# Fitting a nanobody to a DUF3006 family protein

This site asks a binder to do two kinds of chemistry at once. A helical stretch displays leucines, which are best shielded from water, while the neighboring strands and loops carry acidic groups and an arginine, which need polar partners if buried. The target is a DUF3006 family protein from Oscillospiraceae.

Target sequence: MFYSVDRIEGPLAVLQDDEGENRTVPLAELPEGLREGDVLCREGESWRPAPEERDRRRAELQALLDRLTGK

Starting nanobody: QVQLQESGGGLVQPGGSLRLSCAASGFISSNLIYSWVRQAPEKGLEWVSTITGRDGNTYYKDSVKGRFTVSRDNAKNTLYLQMNSLKPEDAAQYYCARLDVKFISRRLTYTTLRGQGTQVTVSS

The predicted pose of the binder on its target:
């Protein structure tokens, strides 16, 4: 259901799904204003931003960084 | 398979400078975390610096802050550590490490890669 924007390469976005698998999707098929690290959900054939899941993932990543850097 | 290769070590006088490089194979991802760690003889691994792949935020051990600068060149898939004002206590084998972060079933998972290291020697 959730997909993260792993990277943007020109007109293409590389998305990572909840199983860790990558897929490439044309940026034109995605919501405007996407940045790397944003999260999408797939509902039927629609792509929708998932900002609450993005923010939750950012918090988990920050916690990892705090442990790695001793903070 | 992704591999990391450090280079740029050598012998330098106290107060001198070196720039370490870490060449990575594979692709760049927004969820990569790069760190420099070091190990002096008969000592454990010591964290030195970290740079994040998404925002490029940098973090430094207090004893190197202001002297070392970590950076990335995404076009070359290369991590750098600029080391200025080197001291004898900085002498060590320096390793780059990369954490590949993923979310599997909405949980954070990561794998760690580390290179073979490059030696920094500071002559007294």
């Amino acid at each position: 259901m959730f997909y993260s924007v792993d990277r943007i390469e020109g007109p293409l976005a590389v998305l990572q799904d909840d199983e860790g698998e990558n897929r490439t999707v044309p940026l034109a098929e995605l919501p405007e204003g996407l940045r790397e690290g944003d999260v999408l959900c797939r509902e039927g054939e629609s792509w929708r931003p998932a900002p609450e899941e993005r923010d939750r993932r950012r918090a988990e990543l920050q916690a990892l960084l705090d442990r790695l850097t001793g903070k | 398979q992704v591999q990391l290769q450090e280079s740029g070590g050598g012998l330098v006088q106290p107060g001198g400078s070196l720039r370490l490089s870490c060449a990575a194979s594979g692709f760049i991802s927004s969820n990569l975390i790069y760190s420099w760690v070091r190990q002096a003889p008969e000592k454990g691994l010591e964290w030195v610096s970290t740079i994040t792949g998404r925002d490029g935020n940098t973090y430094y051990k207090d004893s190197v802050k202001g002297r070392f600068t970590v950076s990335r060149d995404n076009a070359k898939n290369t991590l750098y550590l600029q080391m200025n004002s080197l001291k004898p206590e900085d002498a060590a084998q320096y390793y780059c490490a990369r954490l590949d972060v993923k979310f599997i079933s909405r949980r954070l998972t990561y794998t760690t890669l580390r290179g073979q290291g490059t030696q920094v020697t500071v002559s007294s």

No experiment stands behind these structures or outcomes; all are computed predictions. Numbering runs sequentially along each chain, with no antibody scheme.

At the start, the nanobody's CDR1 loop reaches target D6 and R7 as well as L65 and L68. CDR2 meets target G37, L65 and T69, and CDR3 spans the helical surface and the loop bearing target D18 and E19. Every swap is in the nanobody, and each design is built from and compared with the best so far, the working design.

## I28D + R106G

Predicted binding after I28D + R106G: improved. In CDR3, R106 rests against target F2 and forms a salt bridge with target E53, but its positive charge lies close to target R56. Glycine keeps only the backbone hydrogen bond to that arginine, so relief of repulsion may outweigh the lost contacts. Position 28 grazes target R7 before and after, and binder I33 gains contact with target L64. Neither swap is tested alone, and both enter the working design.

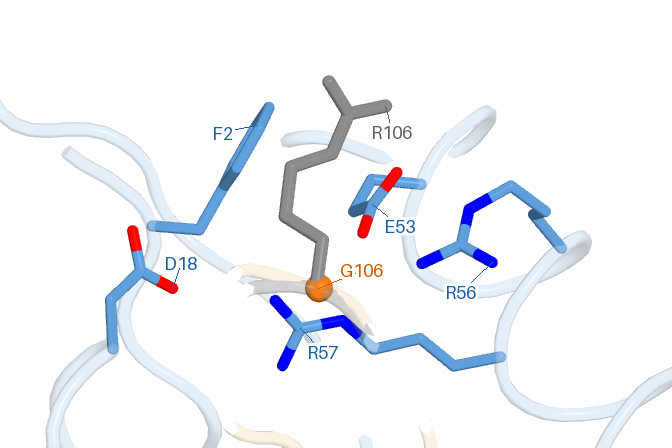
R106G near target F2, E53 and R56, with the old side chain gray, the new one orange and target residues blue. The close-ups each come from a single predicted structure, whose polar contacts are dashed; the discussion ignores those that don't recur across predictions.

## I33Y + L108Q

The prediction for I33Y + L108Q is a large setback. Binder I33 lies against target L64, L65 and L68, and binder L108 against target E60, L61 and L64. The variant cannot be placed reliably, so its contacts are unknown. A bulky ring or a polar amide may suit this leucine surface poorly. Both swaps are dropped.

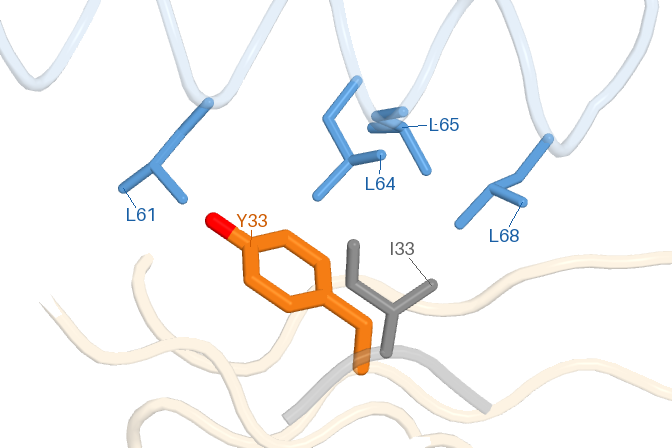
I33Y among target L61, L64, L65 and L68.

## S30R + T52Y

Relative to the working design, S30R + T52Y is predicted to improve binding. Binder R30 still hydrogen bonds to target D6, and its longer side chain leans on target R7 and pairs with target E36. In CDR2, threonine touches only target L65, whereas the tyrosine ring also covers L61. Binder R54 gains bonds to target D6, and binder T50 meets target T69. Charge pairing and leucine burial may both help, and both swaps are kept.

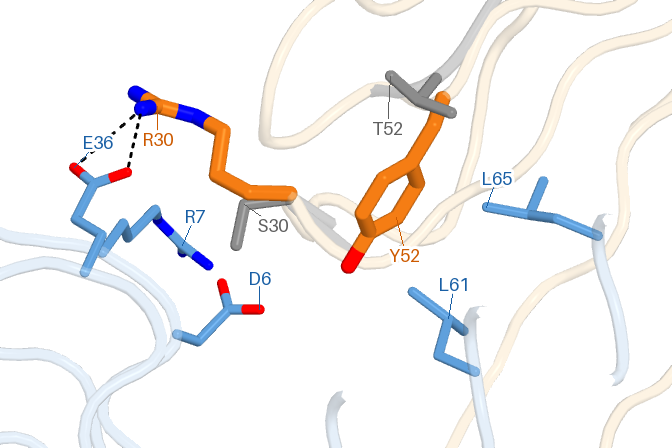
S30R + T52Y with target D6, R7, E36, L61 and L65.

## D28L + R30A

Modelled binding after D28L + R30A: reduced. Binder L28 loses the backbone hydrogen bond to target R7, and the short A30 scarcely reaches target D6 or E36. Binder R54 also loses its salt bridge to target D6. Weaker pairing with these acids is a plausible cause, and the working design stands.

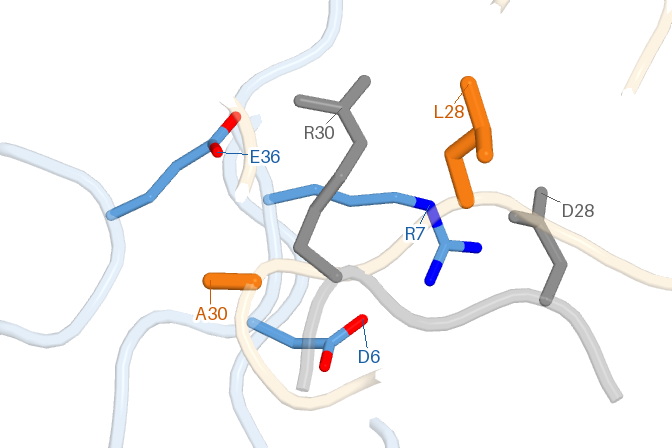
D28L + R30A beside target D6, R7 and E36.

## I104R + L108N

For I104R + L108N, the computed result is a large setback. Binder R104 gains a salt bridge to target E19, but N108 only hydrogen bonds to target E60, abandoning L61 and L64. Binder I33 and L99 also leave target L68. The new charge pair apparently cannot repay the lost nonpolar contact, and neither swap is kept.

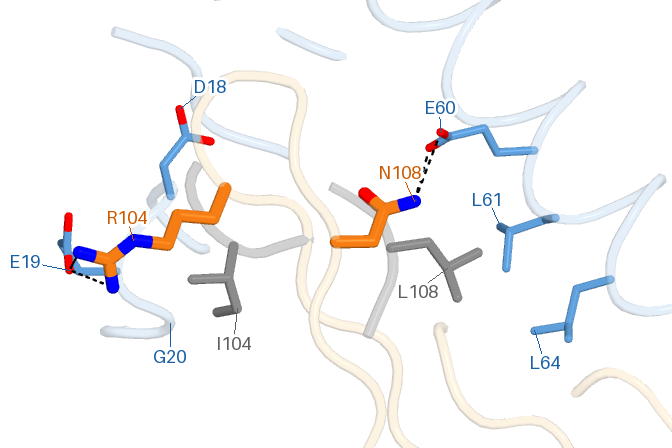
I104R + L108N with target D18, E19, E60, L61 and L64.

## R54K + F103Q

The R54K + F103Q design is expected to bind far more weakly and is dropped. Binder R54 bridges target D6 and E36 and hydrogen bonds to the D6 backbone, while lysine merely touches that aspartate. Equal charge need not replace arginine's broad, hydrogen-bonding tip. Binder Q103 stays against target R57 and trades packing for a hydrogen bond at target E60.

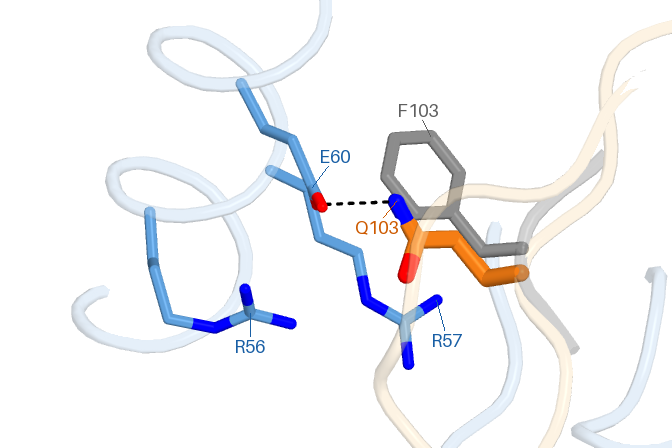
F103Q beside target R56, R57 and E60.

## S105Y + L108Y

Predicted binding after S105Y + L108Y: sharply reduced. Binder Y105 keeps its backbone bond to target D18 and adds a hydrogen bond to target E19. Binder Y108 reaches target R67 but leaves L61 and L64. Again, polar gains seem a poor exchange for covering the leucines, and the pair is discarded.

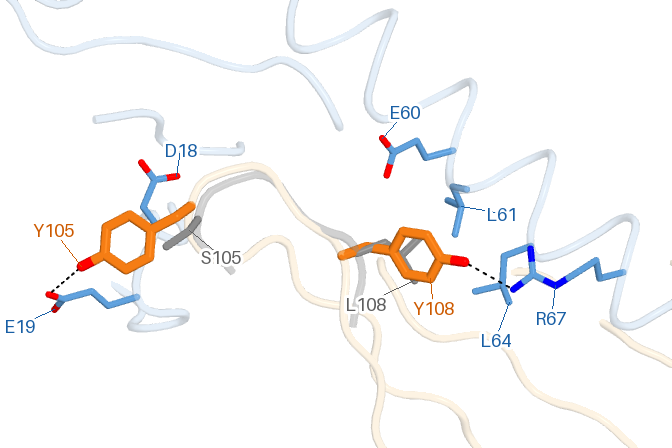
S105Y + L108Y with target D18, E19, L61, L64 and R67.

## R30K + R54I

The modelled verdict on R30K + R54I is a setback. Binder K30 preserves arginine's contacts, including the salt bridge to target E36, but I54 only skims target D6, E36 and G37. Binder Y52 also slips off target L65. The contacts cast more suspicion on position 54, and neither swap is kept.

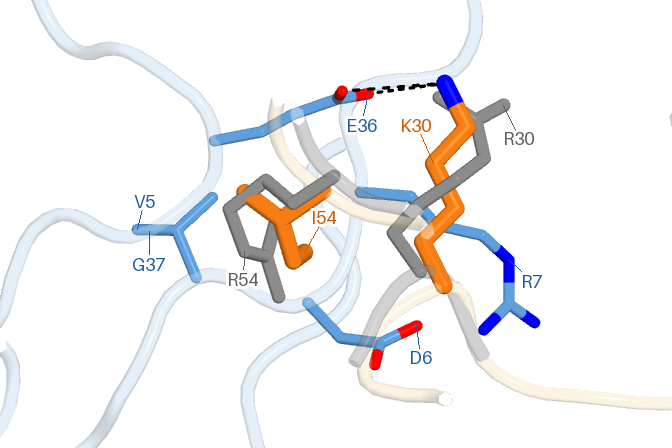
R30K + R54I near target D6, R7, E36 and G37.

## S29R + R30P

S29R + R30P is predicted to reduce binding and is dropped. Binder R29 forms a salt bridge with target D6 but brings positive charge near target R7. Proline, lacking both charge and a backbone NH, loses position 30's hydrogen bond to target D6 and salt bridge to E36. Binder D28 and R54 lose hydrogen bonds too, suggesting a wider disturbance.

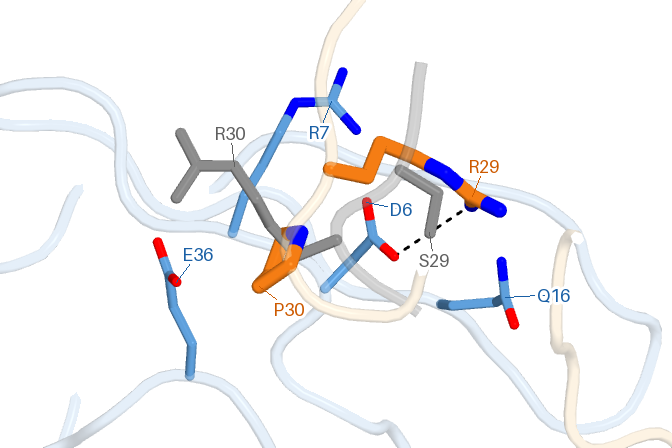
S29R + R30P beside target D6, R7 and E36.

## S29N + T112E

Computed binding after S29N + T112E: improved. Binder N29 gives up serine's hydrogen bond to target D6, and position 112 has no lasting target contact in either form. Binder R54 now touches target E36 without a salt bridge, and binder R30 sits near the like charge of target R7. These contacts do not explain the gain. Both swaps join the working design.

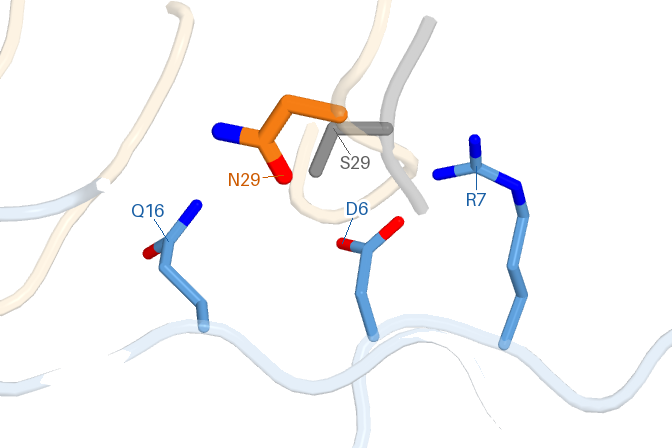
S29N near target D6, R7 and Q16.

## D28G + N29R

The prediction for D28G + N29R is a large setback. Binder D28 now makes a backbone hydrogen bond to target N22, which glycine loses, while R29 only brushes target D6 and R7. Binder K102 loses its bond to target G20. A floppier, more positive loop might be responsible, though the contact changes are modest. The working design stands.

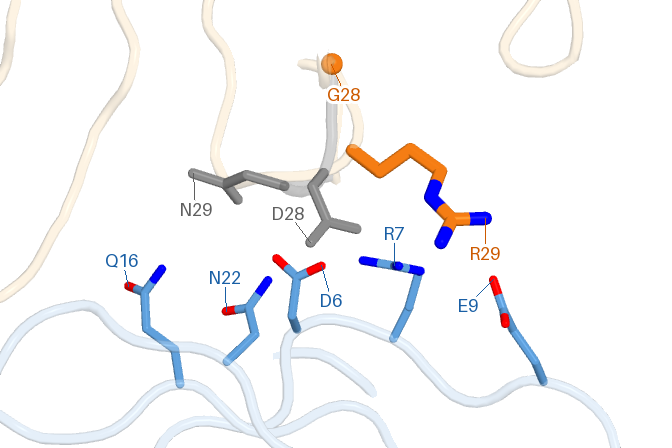
D28G + N29R with target D6, R7 and N22.

## D28A + F103N

D28A + F103N does essentially nothing to predicted binding and is not adopted. Binder A28 loses the bond to target N22, and N103 keeps target R57 but releases E60. New contacts from binder F27 and N29 to target R7 may compensate. Neither the aspartate nor the aromatic ring appears indispensable.

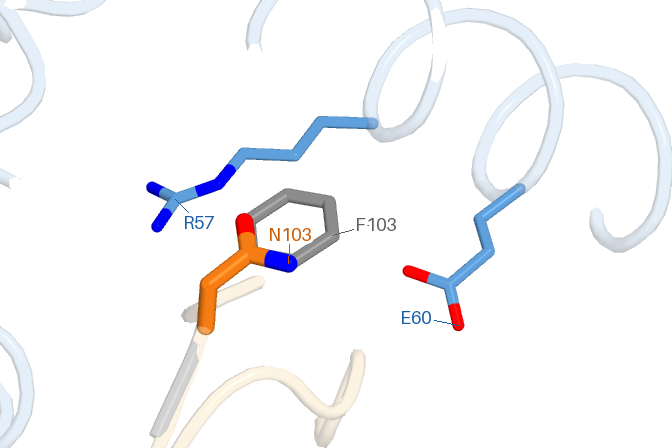
F103N beside target R57 and E60.

## N29F + Y59L

Modelled binding after N29F + Y59L: greatly reduced. Binder F29 finds no stable partner, and neighboring R30 loses its hold on target D6 and R7. Binder Y59 rests on target T69, which leucine hardly reaches. Either disruption could matter, and both swaps are dropped.

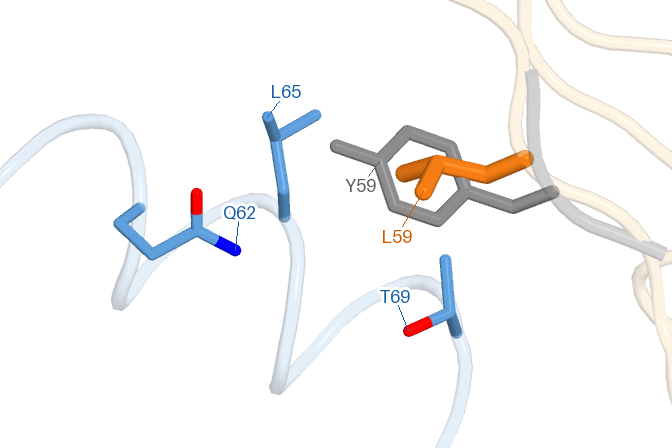
Y59L near target Q62, L65 and T69.

## Y59H + F103I

For Y59H + F103I, the computed result is a large setback. Binder H59 retains target T69 and adds a hydrogen bond to K71, while binder I103 touches target R57 but not E60. Since asparagine at 103 loses the same contact in a neutral design, replacing Y59 is the likelier cause, although histidine's contacts do not show why. Neither swap is kept.

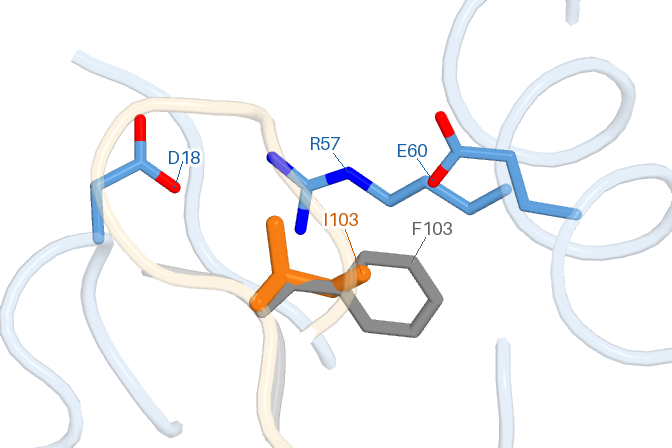
F103I with target D18, R57 and E60.

## S105D + G106S

S105D + G106S is expected to weaken binding and is discarded. The backbone bonds to target D18 and R56 persist, and binder S106 adds hydrogen bonds to target E53 and R57. However, binder D105 places an acid beside target D18 and E19, where repulsion may outweigh those gains.

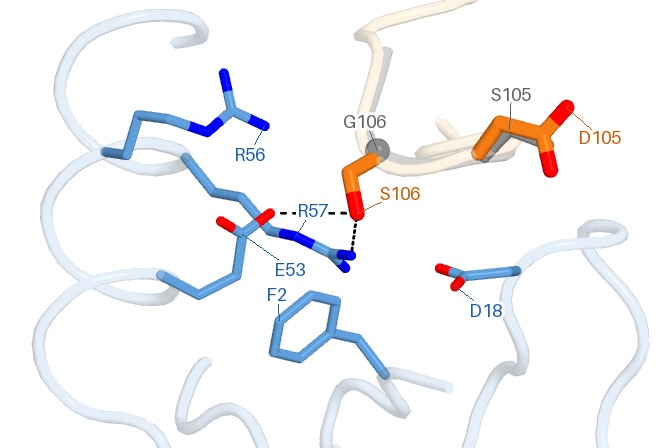
S105D + G106S near target D18, E53, R56 and R57.

## R30F + S105R

Predicted binding after R30F + S105R: about unchanged. Binder F30 keeps the backbone bond to target D6 and contact with R7, shedding both the repulsion from that arginine and the salt bridges to target E9 and E36. Binder R105 adds a salt bridge to target E19. Gains and losses may cancel, and the working design stays.

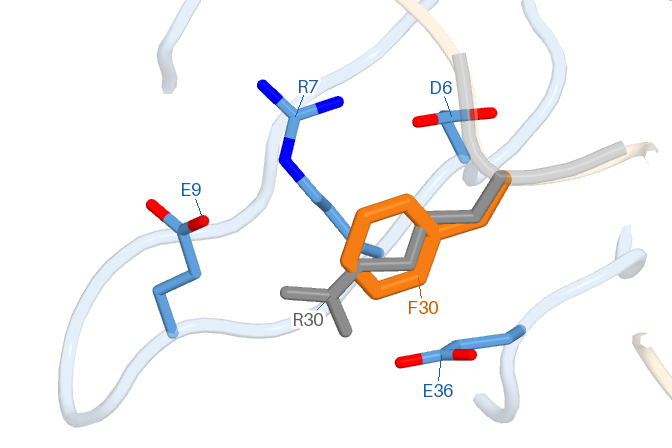
R30F beside target D6, R7, E9 and E36.

## R54K + F103Y

The modelled verdict on R54K + F103Y is a large setback. Binder K54 touches target E36 but loses arginine's bonds to target D6. Binder Y103 hydrogen bonds to the backbone of target R57 and leaves E60. Lysine has now fared badly with different partners, which implicates it without isolating it. Both swaps are dropped.

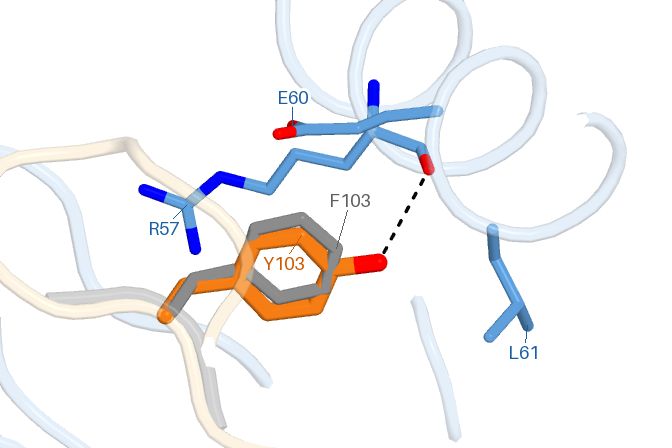
F103Y with target R57, E60 and L61.

## Y52R + I104F

Y52R + I104F is predicted to reduce binding and is not kept. Binder R52 retains target L61 but loses L65, and binder T50 leaves target T69. Binder F104 lies against target E19 just as isoleucine does. A charged side chain probably covers the leucines less well than a ring.

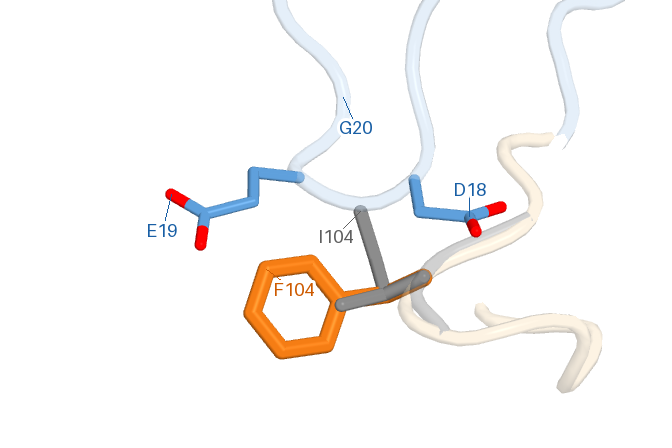
I104F beside target D18, E19 and G20.

## The resulting nanobody

The best design overall carries I28D + S29N + S30R + T52Y + R106G + T112E. Its predicted binding is far better than that of the starting nanobody, and its interface is modelled with confidence.

Final sequence: QVQLQESGGGLVQPGGSLRLSCAASGFDNRNLIYSWVRQAPEKGLEWVSTIYGRDGNTYYKDSVKGRFTVSRDNAKNTLYLQMNSLKPEDAAQYYCARLDVKFISGRLTYTELRGQGTQVTVSS

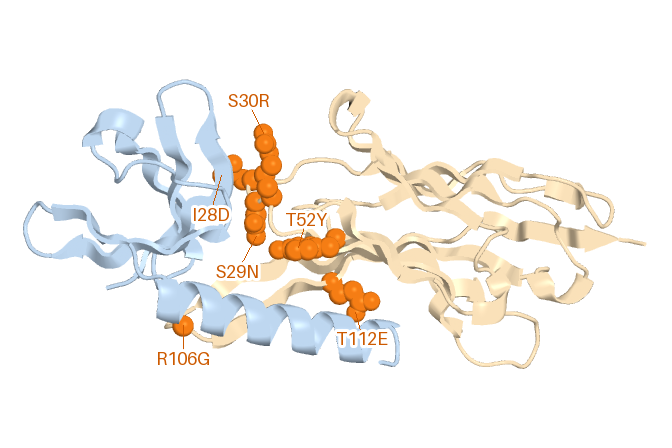
The final complex, with the target pale blue, the binder pale orange and side chains that differ from the start as orange spheres.

## What this target wants

Because the swaps come in pairs, lessons about single positions are inferences. On the helical surface, the predictions favor nonpolar cover for target L61, L64, L65 and L68, with leucine at binder 108, isoleucine at 33 and tyrosine at 52, supported by the unvaried L99, V101 and Y110. They also favor keeping binder Y59 against target T69.

At the acidic patch, they favor arginine at binder 54, bonded to target D6. Arginine suits binder 30 too, although phenylalanine is tolerated alongside S105R. Binder 105 and 106 hold target D18 and R56 through their backbones, with glycine favored at 106, while 103 need not always be aromatic.

The predictions argue against polar or bulky replacements for binder L108, lysine or isoleucine at 54, leucine or histidine at 59, and an acid at 105. Above all, they disfavor trading away cover of the target's leucines for an extra hydrogen bond or salt bridge.